# Replacements in a minibinder against a YjbQ family protein

The target is a YjbQ family protein from Thermoprotei.

Target sequence: MPLGLRLARLTLDSPGYTAEDLTPAVLGLIRRQRLTNGVVTLYAASPGTAVVLIEYEPELLKDLEELIASLGGRSPVVSEALLGKEASAPVVRGSLETGRFKNFVFIDLSRSPGEKEVVAVLEGVFEGG

Starting 63-residue minibinder: NEIEKIALKIIEKKFKDMREIVKNSKKLTPKEKKQMLELLDRMEKRHKKIIEEIFKELELEEQ

In silico complex, binder last:
Amino acid sequence: MPLGLRLARLTLDSPGYTAEDLTPAVLGLIRRQRLTNGVVTLYAASPGTAVVLIEYEPELLKDLEELIASLGGRSPVVSEALLGKEASAPVVRGSLETGRFKNFVFIDLSRSPGEKEVVAVLEGVFEGG
Amino acid sequence: NEIEKIALKIIEKKFKDMREIVKNSKKLTPKEKKQMLELLDRMEKRHKKIIEEIFKELELEEQ
């Protein structure tokens, strides 16, 4: 089957300065879109936000905040690039292969409450309907 | 730019890890592995290009 590309938007209601595990939502997208073999990329489209593949723990948030603070004299765009505006993982036979103990985690460092957007890009082989 | 170099190395590590998952898969046929590895190669090039463009924009703004 030829390679395809599908986009989806995930809208999150963020209180500002928060982290959210997006892995369940990504698994739902893979299942609904019927991606069999390919790659899922999440892009944190809102300013001051990021998506990373990490173990989801509160203490890791503190470490990330300290890292961003150590870089904080630089442009917000540079800080976002290093933290990660995007994260990707392979999909094999419809299963997300993020590695053991790692999840897609949305991080909001903006301290601005409101709707935030993550774009999901699914690229690969889709099972036809 | 040292920060740009770090960002590019992070991308390289992410794609290296994904290639290892694909190469070591026992569920994929050789044809499927080839297809996914070619996809990963194209994706890595795109991600690196985006990072390079971002840092070019930052240099222009800081002047």
């Amino acid at each position: 089957m030829p390679l395809g590309l599908r986009l989806a938007r995930l809208t999150l209601d963020s209180p500002g300065y928060t982290a959210e595990d997006l892995t369940p939502a990504v698994l739902g997208l893979i299942r609904r879109q019927r991606l069999t073999n390919g790659v899922v990329t999440l892009y944190a489209a809102s300013p001051g936000t990021a998506v990373v593949l990490i173990e989801y723990e509160p203490e890791l948030l503190k470490d990330l905040e300290e890292l961003i603070a150590s870089l904080g004299g630089r442009s917000p765009v540079v800080s976002e690039a290093l933290l990660g505006k995007e994260a990707s993982a392979p999909v094999v036979r419809g299963s997300l292969e993020t590695g053991r103990f790692k999840n897609f985690v949305f991080i909001d460092l903006s301290r601005s409450p409101g709707e935030k957007e993550v774009v999901a890009v699914l690229e690969g082989v889709f099972e036809g309907g | 730019n040292e920060i740009e170099k770090i960002a590019l190395k992070i991308i390289e590590k992410k794609f290296k890890d994904m290639r290892e998952i694909v190469k070591n898969s026992k569920k994929l046929t050789p044809k499927e592995k080839k297809q996914m590895l070619e996809l990963l190669d194209r994706m890595e090039k795109r991600h690196k290009k985006i990072i390079e463009e971002i840092f070019k924009e930052l240099e222009l703004e800081e002047q």

All structures and binding effects here are computed, not measured, and may be mistaken.

## 1. Binder positions 3 and 36

With valine in place of Ile3 and tyrosine in place of Met36, the predicted interaction is weakened. Ile3 rests against target Arg74, Val78 and Leu82, and Met36 against target Asn37 and Gly38. The mutant cannot be placed reliably, so crowding by the tyrosine ring is only a conjecture.

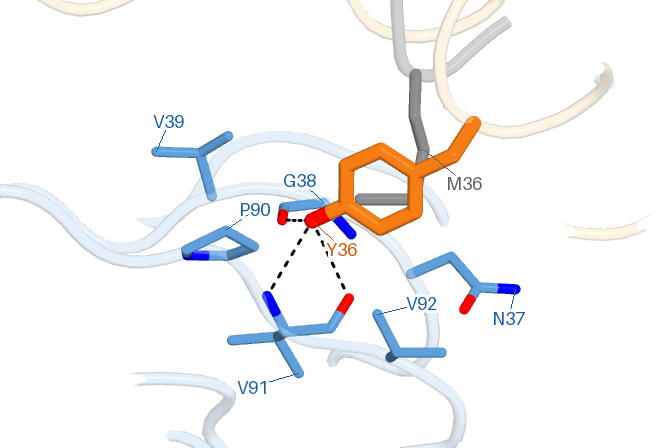
Tyrosine in place of Met36 near target Asn37, Gly38 and Val92, with the old side chain gray, the new orange and the target blue. Dashes in these pictures mark polar contacts in a single prediction; only those that persist from model to model count as bonds in the text.

## 2. Binder positions 47 and 55

Carrying lysine in place of His47 and isoleucine in place of Phe55, the binder is predicted to bind like the working design, still the starting sequence. A salt bridge to target Glu86 succeeds the histidine's hydrogen bond, while position 55 loses target Val78. Gain and loss may cancel.

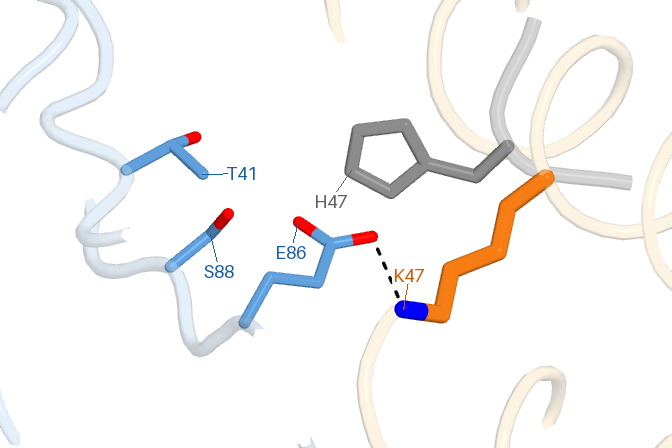
Lysine in place of His47, with target Thr41, Glu86 and Ser88.

## 3. Binder positions 3 and 47

With glycine in place of Ile3 and asparagine in place of His47, computed affinity is maintained. Both positions lose their steady contacts, including the hydrogen bond to target Glu86, while binder Met36 gains target Val92. Neither original side chain appears essential in this setting.

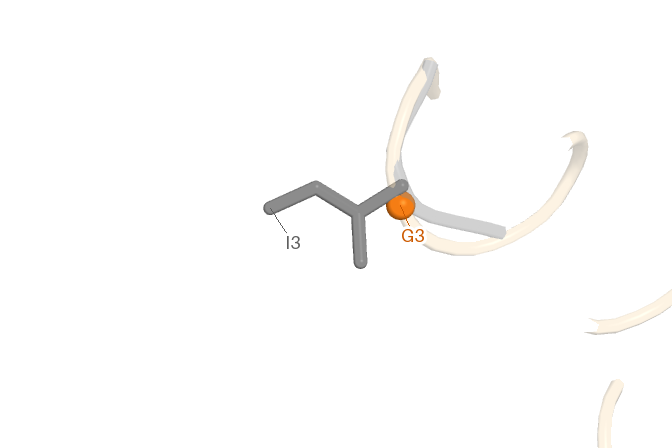
Glycine in place of Ile3, with the old binder overlaid on the new pose and no target residue near enough to draw.

## 4. Binder positions 42, 51 and 58

For lysine in place of Arg42, phenylalanine in place of Ile51 and aspartate in place of Leu58, the prediction in a word is worse. No dependable pose emerges. Of the original residues, only Leu58 makes firm contact, with target Val77 and Val78, and a carboxylate plausibly suits those nonpolar neighbours poorly.

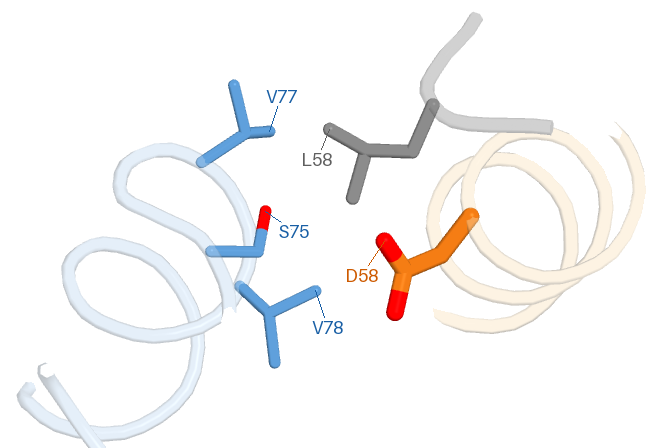
Aspartate in place of Leu58, with target Ser75, Val77 and Val78.

## 5. Binder positions 43 and 52

Putting valine in place of Met43 and arginine in place of Glu52 greatly helps predicted binding. Val43 keeps the contact with target Val39, and position 52 stays off the interface. Binder Leu39 now also reaches target Val39, binder His47 hydrogen-bonds to target Ser88, and binder Ile50 meets target Glu86, although binder Lys14 loses its bond to the Glu86 backbone. The compact valine may let the second helix settle closer, but its effect is not isolated. This mutant becomes the working design.

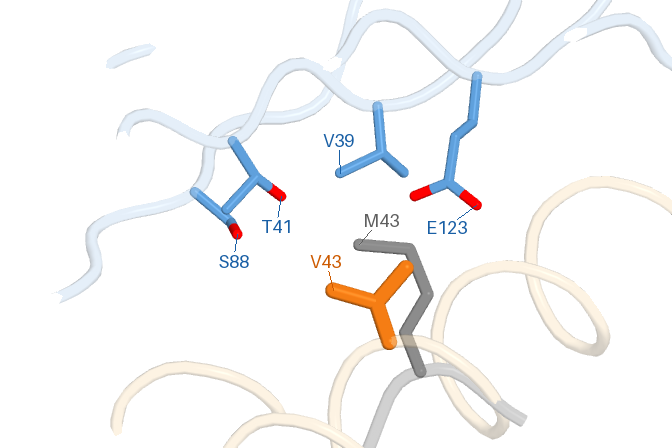
Valine in place of Met43, with target Val39, Thr41, Ser88 and Glu123.

## 6. Binder positions 40 and 55

The mutant with tryptophan in place of Leu40 and leucine in place of Phe55 is predicted to be a far weaker binder than the working design. Leu40 lies against target Val39, and Phe55 against target Ala81. The new pose is uncertain, though the bulky indole may not fit against the target's strand.

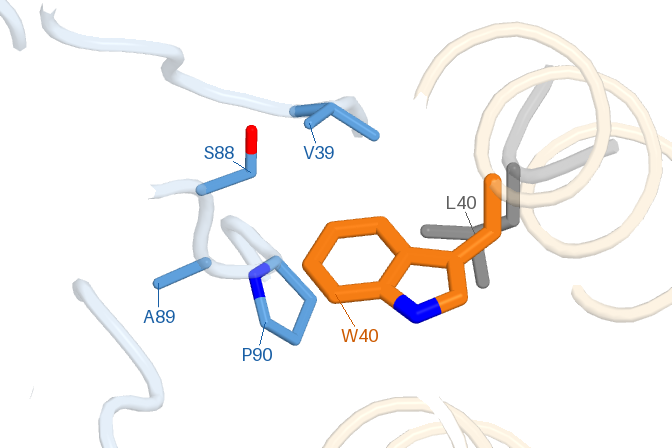
Tryptophan in place of Leu40, with target Val39 and Ser88 to Pro90.

## 7. Binder positions 18 and 50

With histidine in place of both Met18 and Ile50, the modelled interaction is greatly strengthened. His18, in the first helix, keeps the methionine's contacts with target Ser88, Ala89 and Pro90 and adds a hydrogen bond to the Ser88 backbone. His50 hydrogen-bonds to target Glu86, which isoleucine merely touched, while binder His47 gives up its own bond there. Both rings offer polar partners to polar target groups, a plausible source of the gain. Both are carried forward.

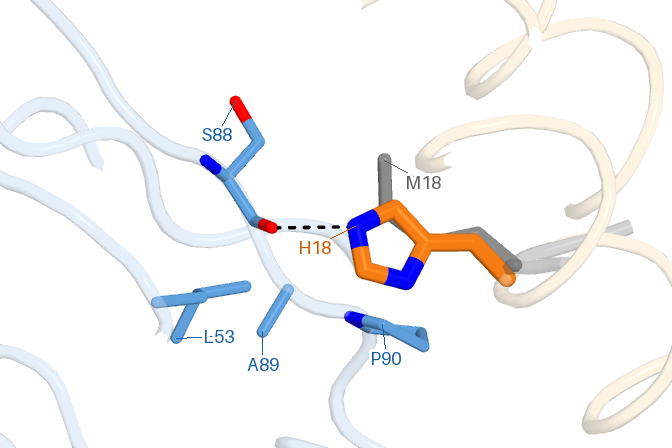
Histidine in place of Met18, with target Leu53 and Ser88 to Pro90.

## 8. Binder positions 46, 50 and 54

Carrying glutamate in place of Arg46, serine in place of His50 and threonine in place of Ile54, the binder is expected to bind far worse than the working design. The salt bridge from position 46 to target Glu123 gives way to adjacent negative charges, a likely penalty even though binder Arg42 takes up the pairing. Ser50 still bonds to target Glu86, but Thr54 only grazes target Ala81, which isoleucine covered.

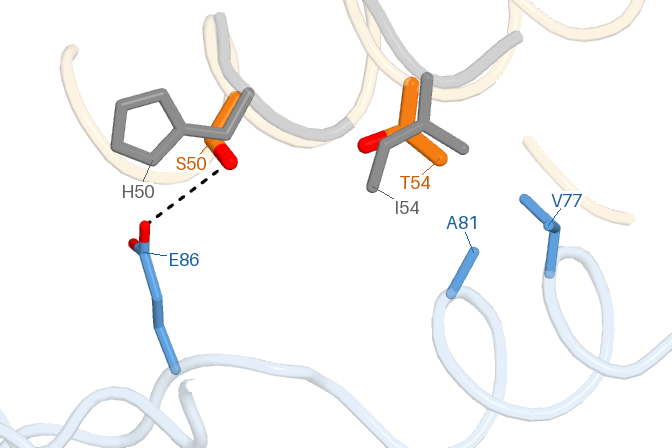
Threonine in place of Ile54 and serine in place of His50, with target Val77, Ala81 and Glu86.

## 9. Binder positions 13, 14 and 42

With alanine in place of Lys13, methionine in place of Lys14 and valine in place of Arg42, predicted affinity holds steady. Position 14 trades a hydrogen bond to the backbone of target Leu53 for nonpolar contact with target Leu53 and Ala87. Positions 13 and 42 had little contact to lose. A new salt bridge between binder Asp17 and target Lys102 brings no net gain.

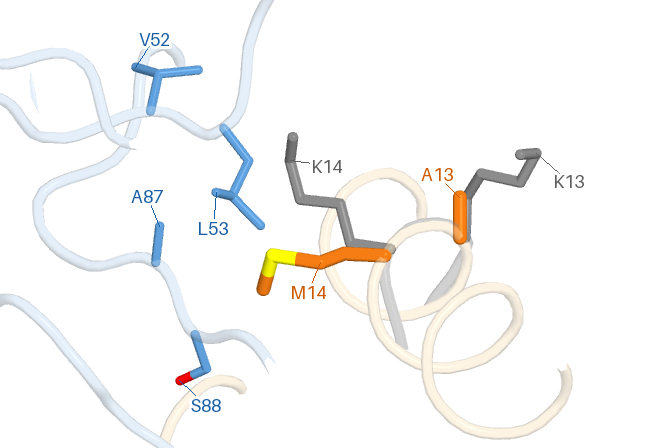
Methionine in place of Lys14 and alanine in place of Lys13, with target Leu53, Ala87 and Ser88.

## 10. Binder positions 47 and 62

Asparagine in place of His47, with leucine in place of Glu62, is computed to be much worse. Asn47 still touches target Glu86 but loses target Ala87 and the hydrogen bond to Ser88, while position 62 has no steady contact. Asparagine was tolerated in mutant 3, so any cost it carries seems to depend on its surroundings.

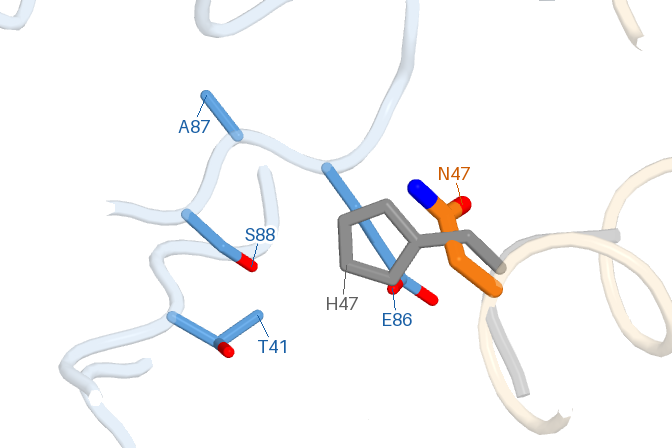
Asparagine in place of His47, with target Thr41 and Glu86 to Ser88.

## 11. Binder positions 10 and 28

Putting leucine in place of Ile10 and lysine in place of Leu28 severely hurts predicted binding, and the pose is unresolved. Ile10 only brushes target Leu82, whereas Leu28, in the binder's loop, sits against target Val92. Lysine there would bring a positive charge to a nonpolar contact beside target Arg93, a possible cause.

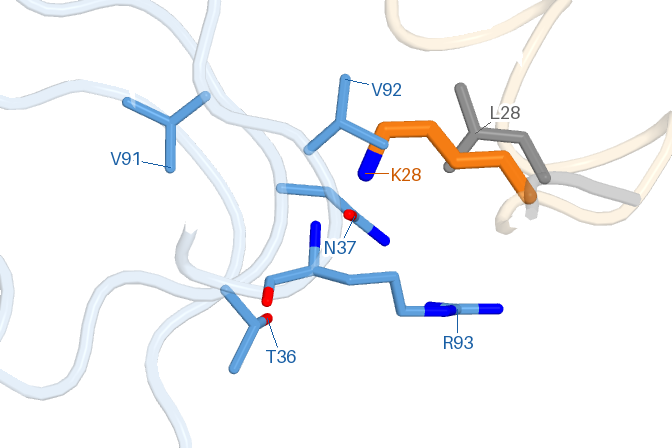
Lysine in place of Leu28, overlaid on the earlier design's pose, with target Asn37, Val92 and Arg93.

## 12. Binder positions 15 and 58

The mutant with tyrosine in place of Phe15 and lysine in place of Leu58 is modelled as a weaker binder than the working design. Tyr15 adds a hydrogen bond to target Ser88, but binder His47 loses its own, so the bond is merely exchanged. Lys58 shifts from target Val77 to Val78. As in mutant 4, a charge may be unwelcome beside these valines.

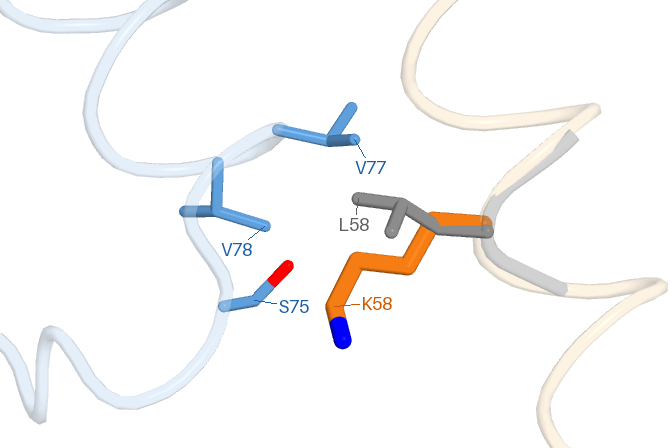
Lysine in place of Leu58, with target Ser75, Val77 and Val78.

## 13. Binder positions 14 and 32

With arginine in place of both Lys14 and Glu32, the predicted interaction is greatly weakened. Arg14 keeps the backbone bond to target Leu53 but approaches the like charge of target Lys102. Arg32 forfeits the salt bridge to target Arg93. Both replacements look electrostatically unfavorable.

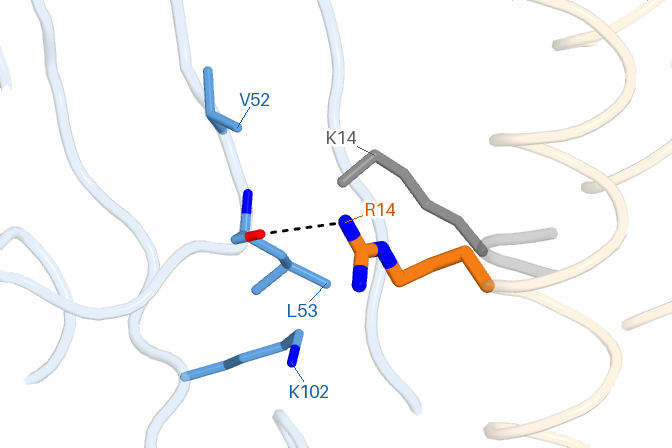
Arginine in place of Lys14, with target Val52, Leu53 and Lys102.

## 14. Binder positions 28, 32 and 55

Carrying methionine in place of Leu28, arginine in place of Glu32 and tyrosine in place of Phe55, the binder is predicted to bind much worse than the working design. Met28 retains target Val92, but Tyr55 loosens from target Ala81. Target Arg93 loses both its salt bridge and its hydrogen bond to the backbone of binder Lys27. Arg32, shared with mutant 13, is the leading suspect.

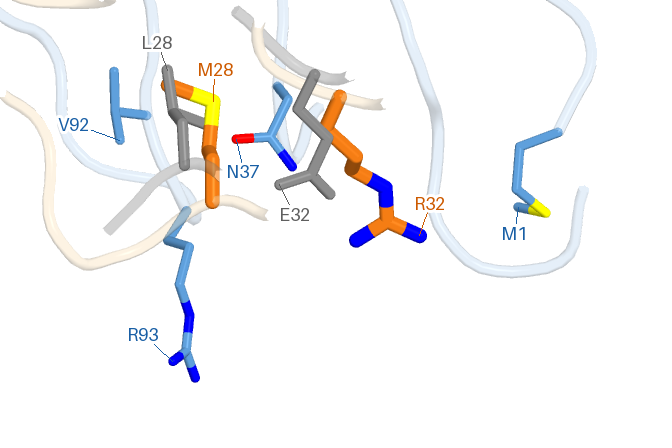
Methionine in place of Leu28 and arginine in place of Glu32, with target Met1, Asn37, Val92 and Arg93.

## 15. Binder positions 28, 40 and 46

With isoleucine in place of Leu28, glutamate in place of Leu40 and lysine in place of Arg46, computed affinity decreases sharply. The three positions keep their respective partners, target Val92, Val39 and Glu123, so the contacts explain little. Burying the charge of Glu40 against valine may be costly.

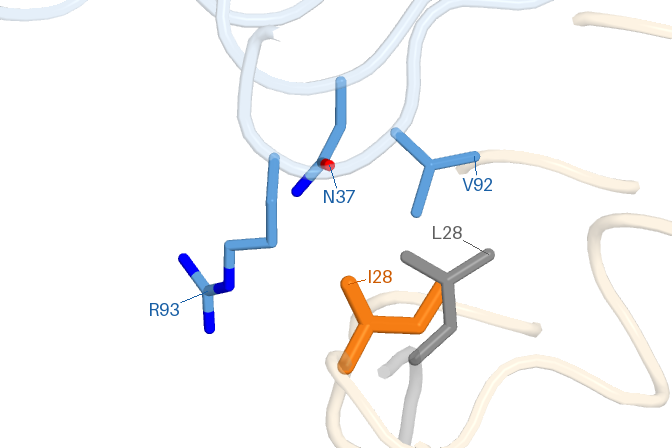
Isoleucine in place of Leu28, with target Asn37, Val92 and Arg93.

## 16. Binder positions 7 and 17

For lysine in place of Ala7 and glutamate in place of Asp17, the predicted verdict is neutral. Alanine scarcely reaches the target, whereas Lys7 hydrogen-bonds to the backbone of target Leu82 and Leu83, at the end of a helix. Glu17 only skims target Lys102. Lost contacts from binder Ile3 to target Val78 and binder Ile51 to target Ala81 may offset the new bonds.

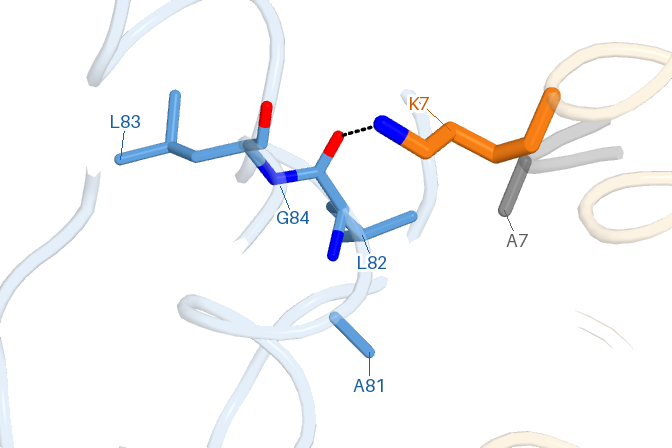
Lysine in place of Ala7, with target Ala81 to Gly84.

## 17. Binder positions 17 and 42

Putting glutamate in place of Asp17 and tyrosine in place of Arg42 is neutral for predicted binding. The longer acid now forms a salt bridge with target Lys102, while position 42 remains marginal. As in mutant 9, pairing with Lys102 seems worth little, perhaps because water competes for both charges.

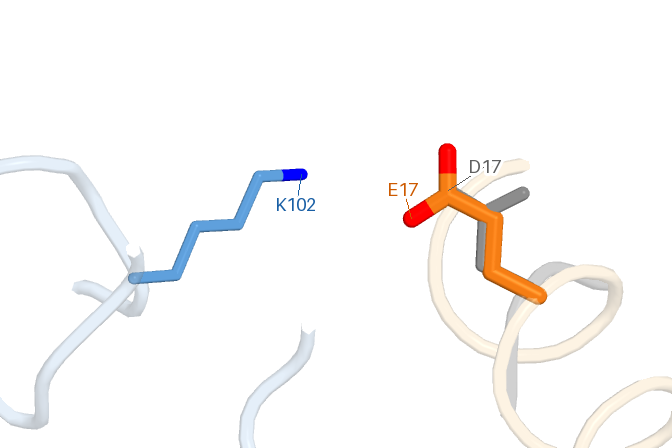
Glutamate in place of Asp17, with target Lys102.

## 18. Binder positions 18 and 54

The mutant with serine in place of His18 and phenylalanine in place of Ile54 is about equal to the working design in predicted binding. Ser18 keeps only target Pro90, losing the Ser88 backbone bond, while Phe54 spans target Val77 as well as Ala81. The larger ring may compensate, or His18 may matter less than its contacts suggest.

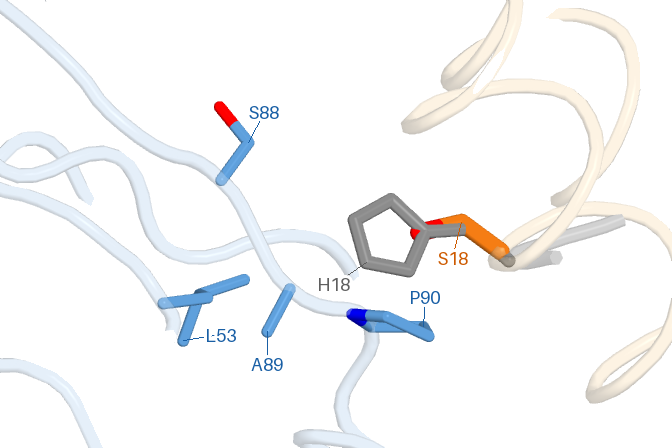
Serine in place of His18, with target Leu53 and Ser88 to Pro90.

## 19. Binder positions 7, 11 and 47

With lysine in place of Ala7, leucine in place of Ile11 and asparagine in place of His47, the predicted interaction is strengthened. Lys7 again bonds to the backbone of target Leu82 and Leu83, and Leu11 lightly touches target Glu86. Unlike in mutant 10, Asn47 keeps the hydrogen bond to target Ser88. Binder Arg46 gains a hydrogen bond to target Tyr43, and binder His50 gains target Tyr43 and Lys85. Neither Lys7 nor Asn47 belonged to an improved mutant earlier, so the benefit may depend on the combination. All three are carried forward.

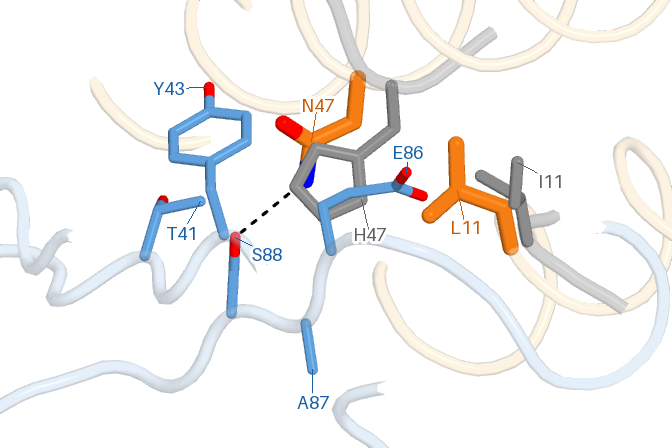
Asparagine in place of His47 and leucine in place of Ile11, with target Tyr43, Glu86 and Ser88.

## The resulting design and the target's preferences

Mutant 19 is the best design overall, with a confidently modelled interface and predicted binding far above that of the start. It carries Lys7, Leu11, His18, Val43, Asn47, His50 and Arg52.

Final sequence: NEIEKIKLKILEKKFKDHREIVKNSKKLTPKEKKQMLELLDRVEKRNKKHIREIFKELELEEQ

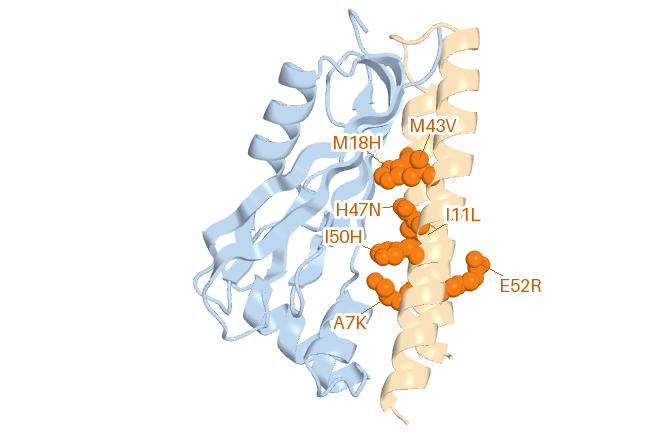
The final complex, with the target pale blue, the binder pale orange and side chains that differ from the start as orange spheres.

The predictions favor aliphatic side chains of modest size at binder positions 39, 40 and 43 over target Val39, and leucine at binder position 28 against target Val92. They also favor nonpolar residues at binder positions 54, 55 and 58 along target Val77 and Ala81.

Around these patches, the preferred charges are binder Glu32 opposite target Arg93 and binder Arg46 opposite target Glu123. The polar stretch from target Glu86 to Ser88 suits hydrogen-bonding side chains such as binder His18, Asn47 and His50, while binder Lys7 reaches the backbone of target Leu82 and Leu83. Binder positions 13, 17 and 42 appear permissive.

Because every mutant combines replacements, individual preferences remain inferences. On that footing, the predictions favor avoiding charge reversal at binder positions 32 and 46, charged side chains at 28, 40 and 58, and bulky aromatic rings at 36 and 40.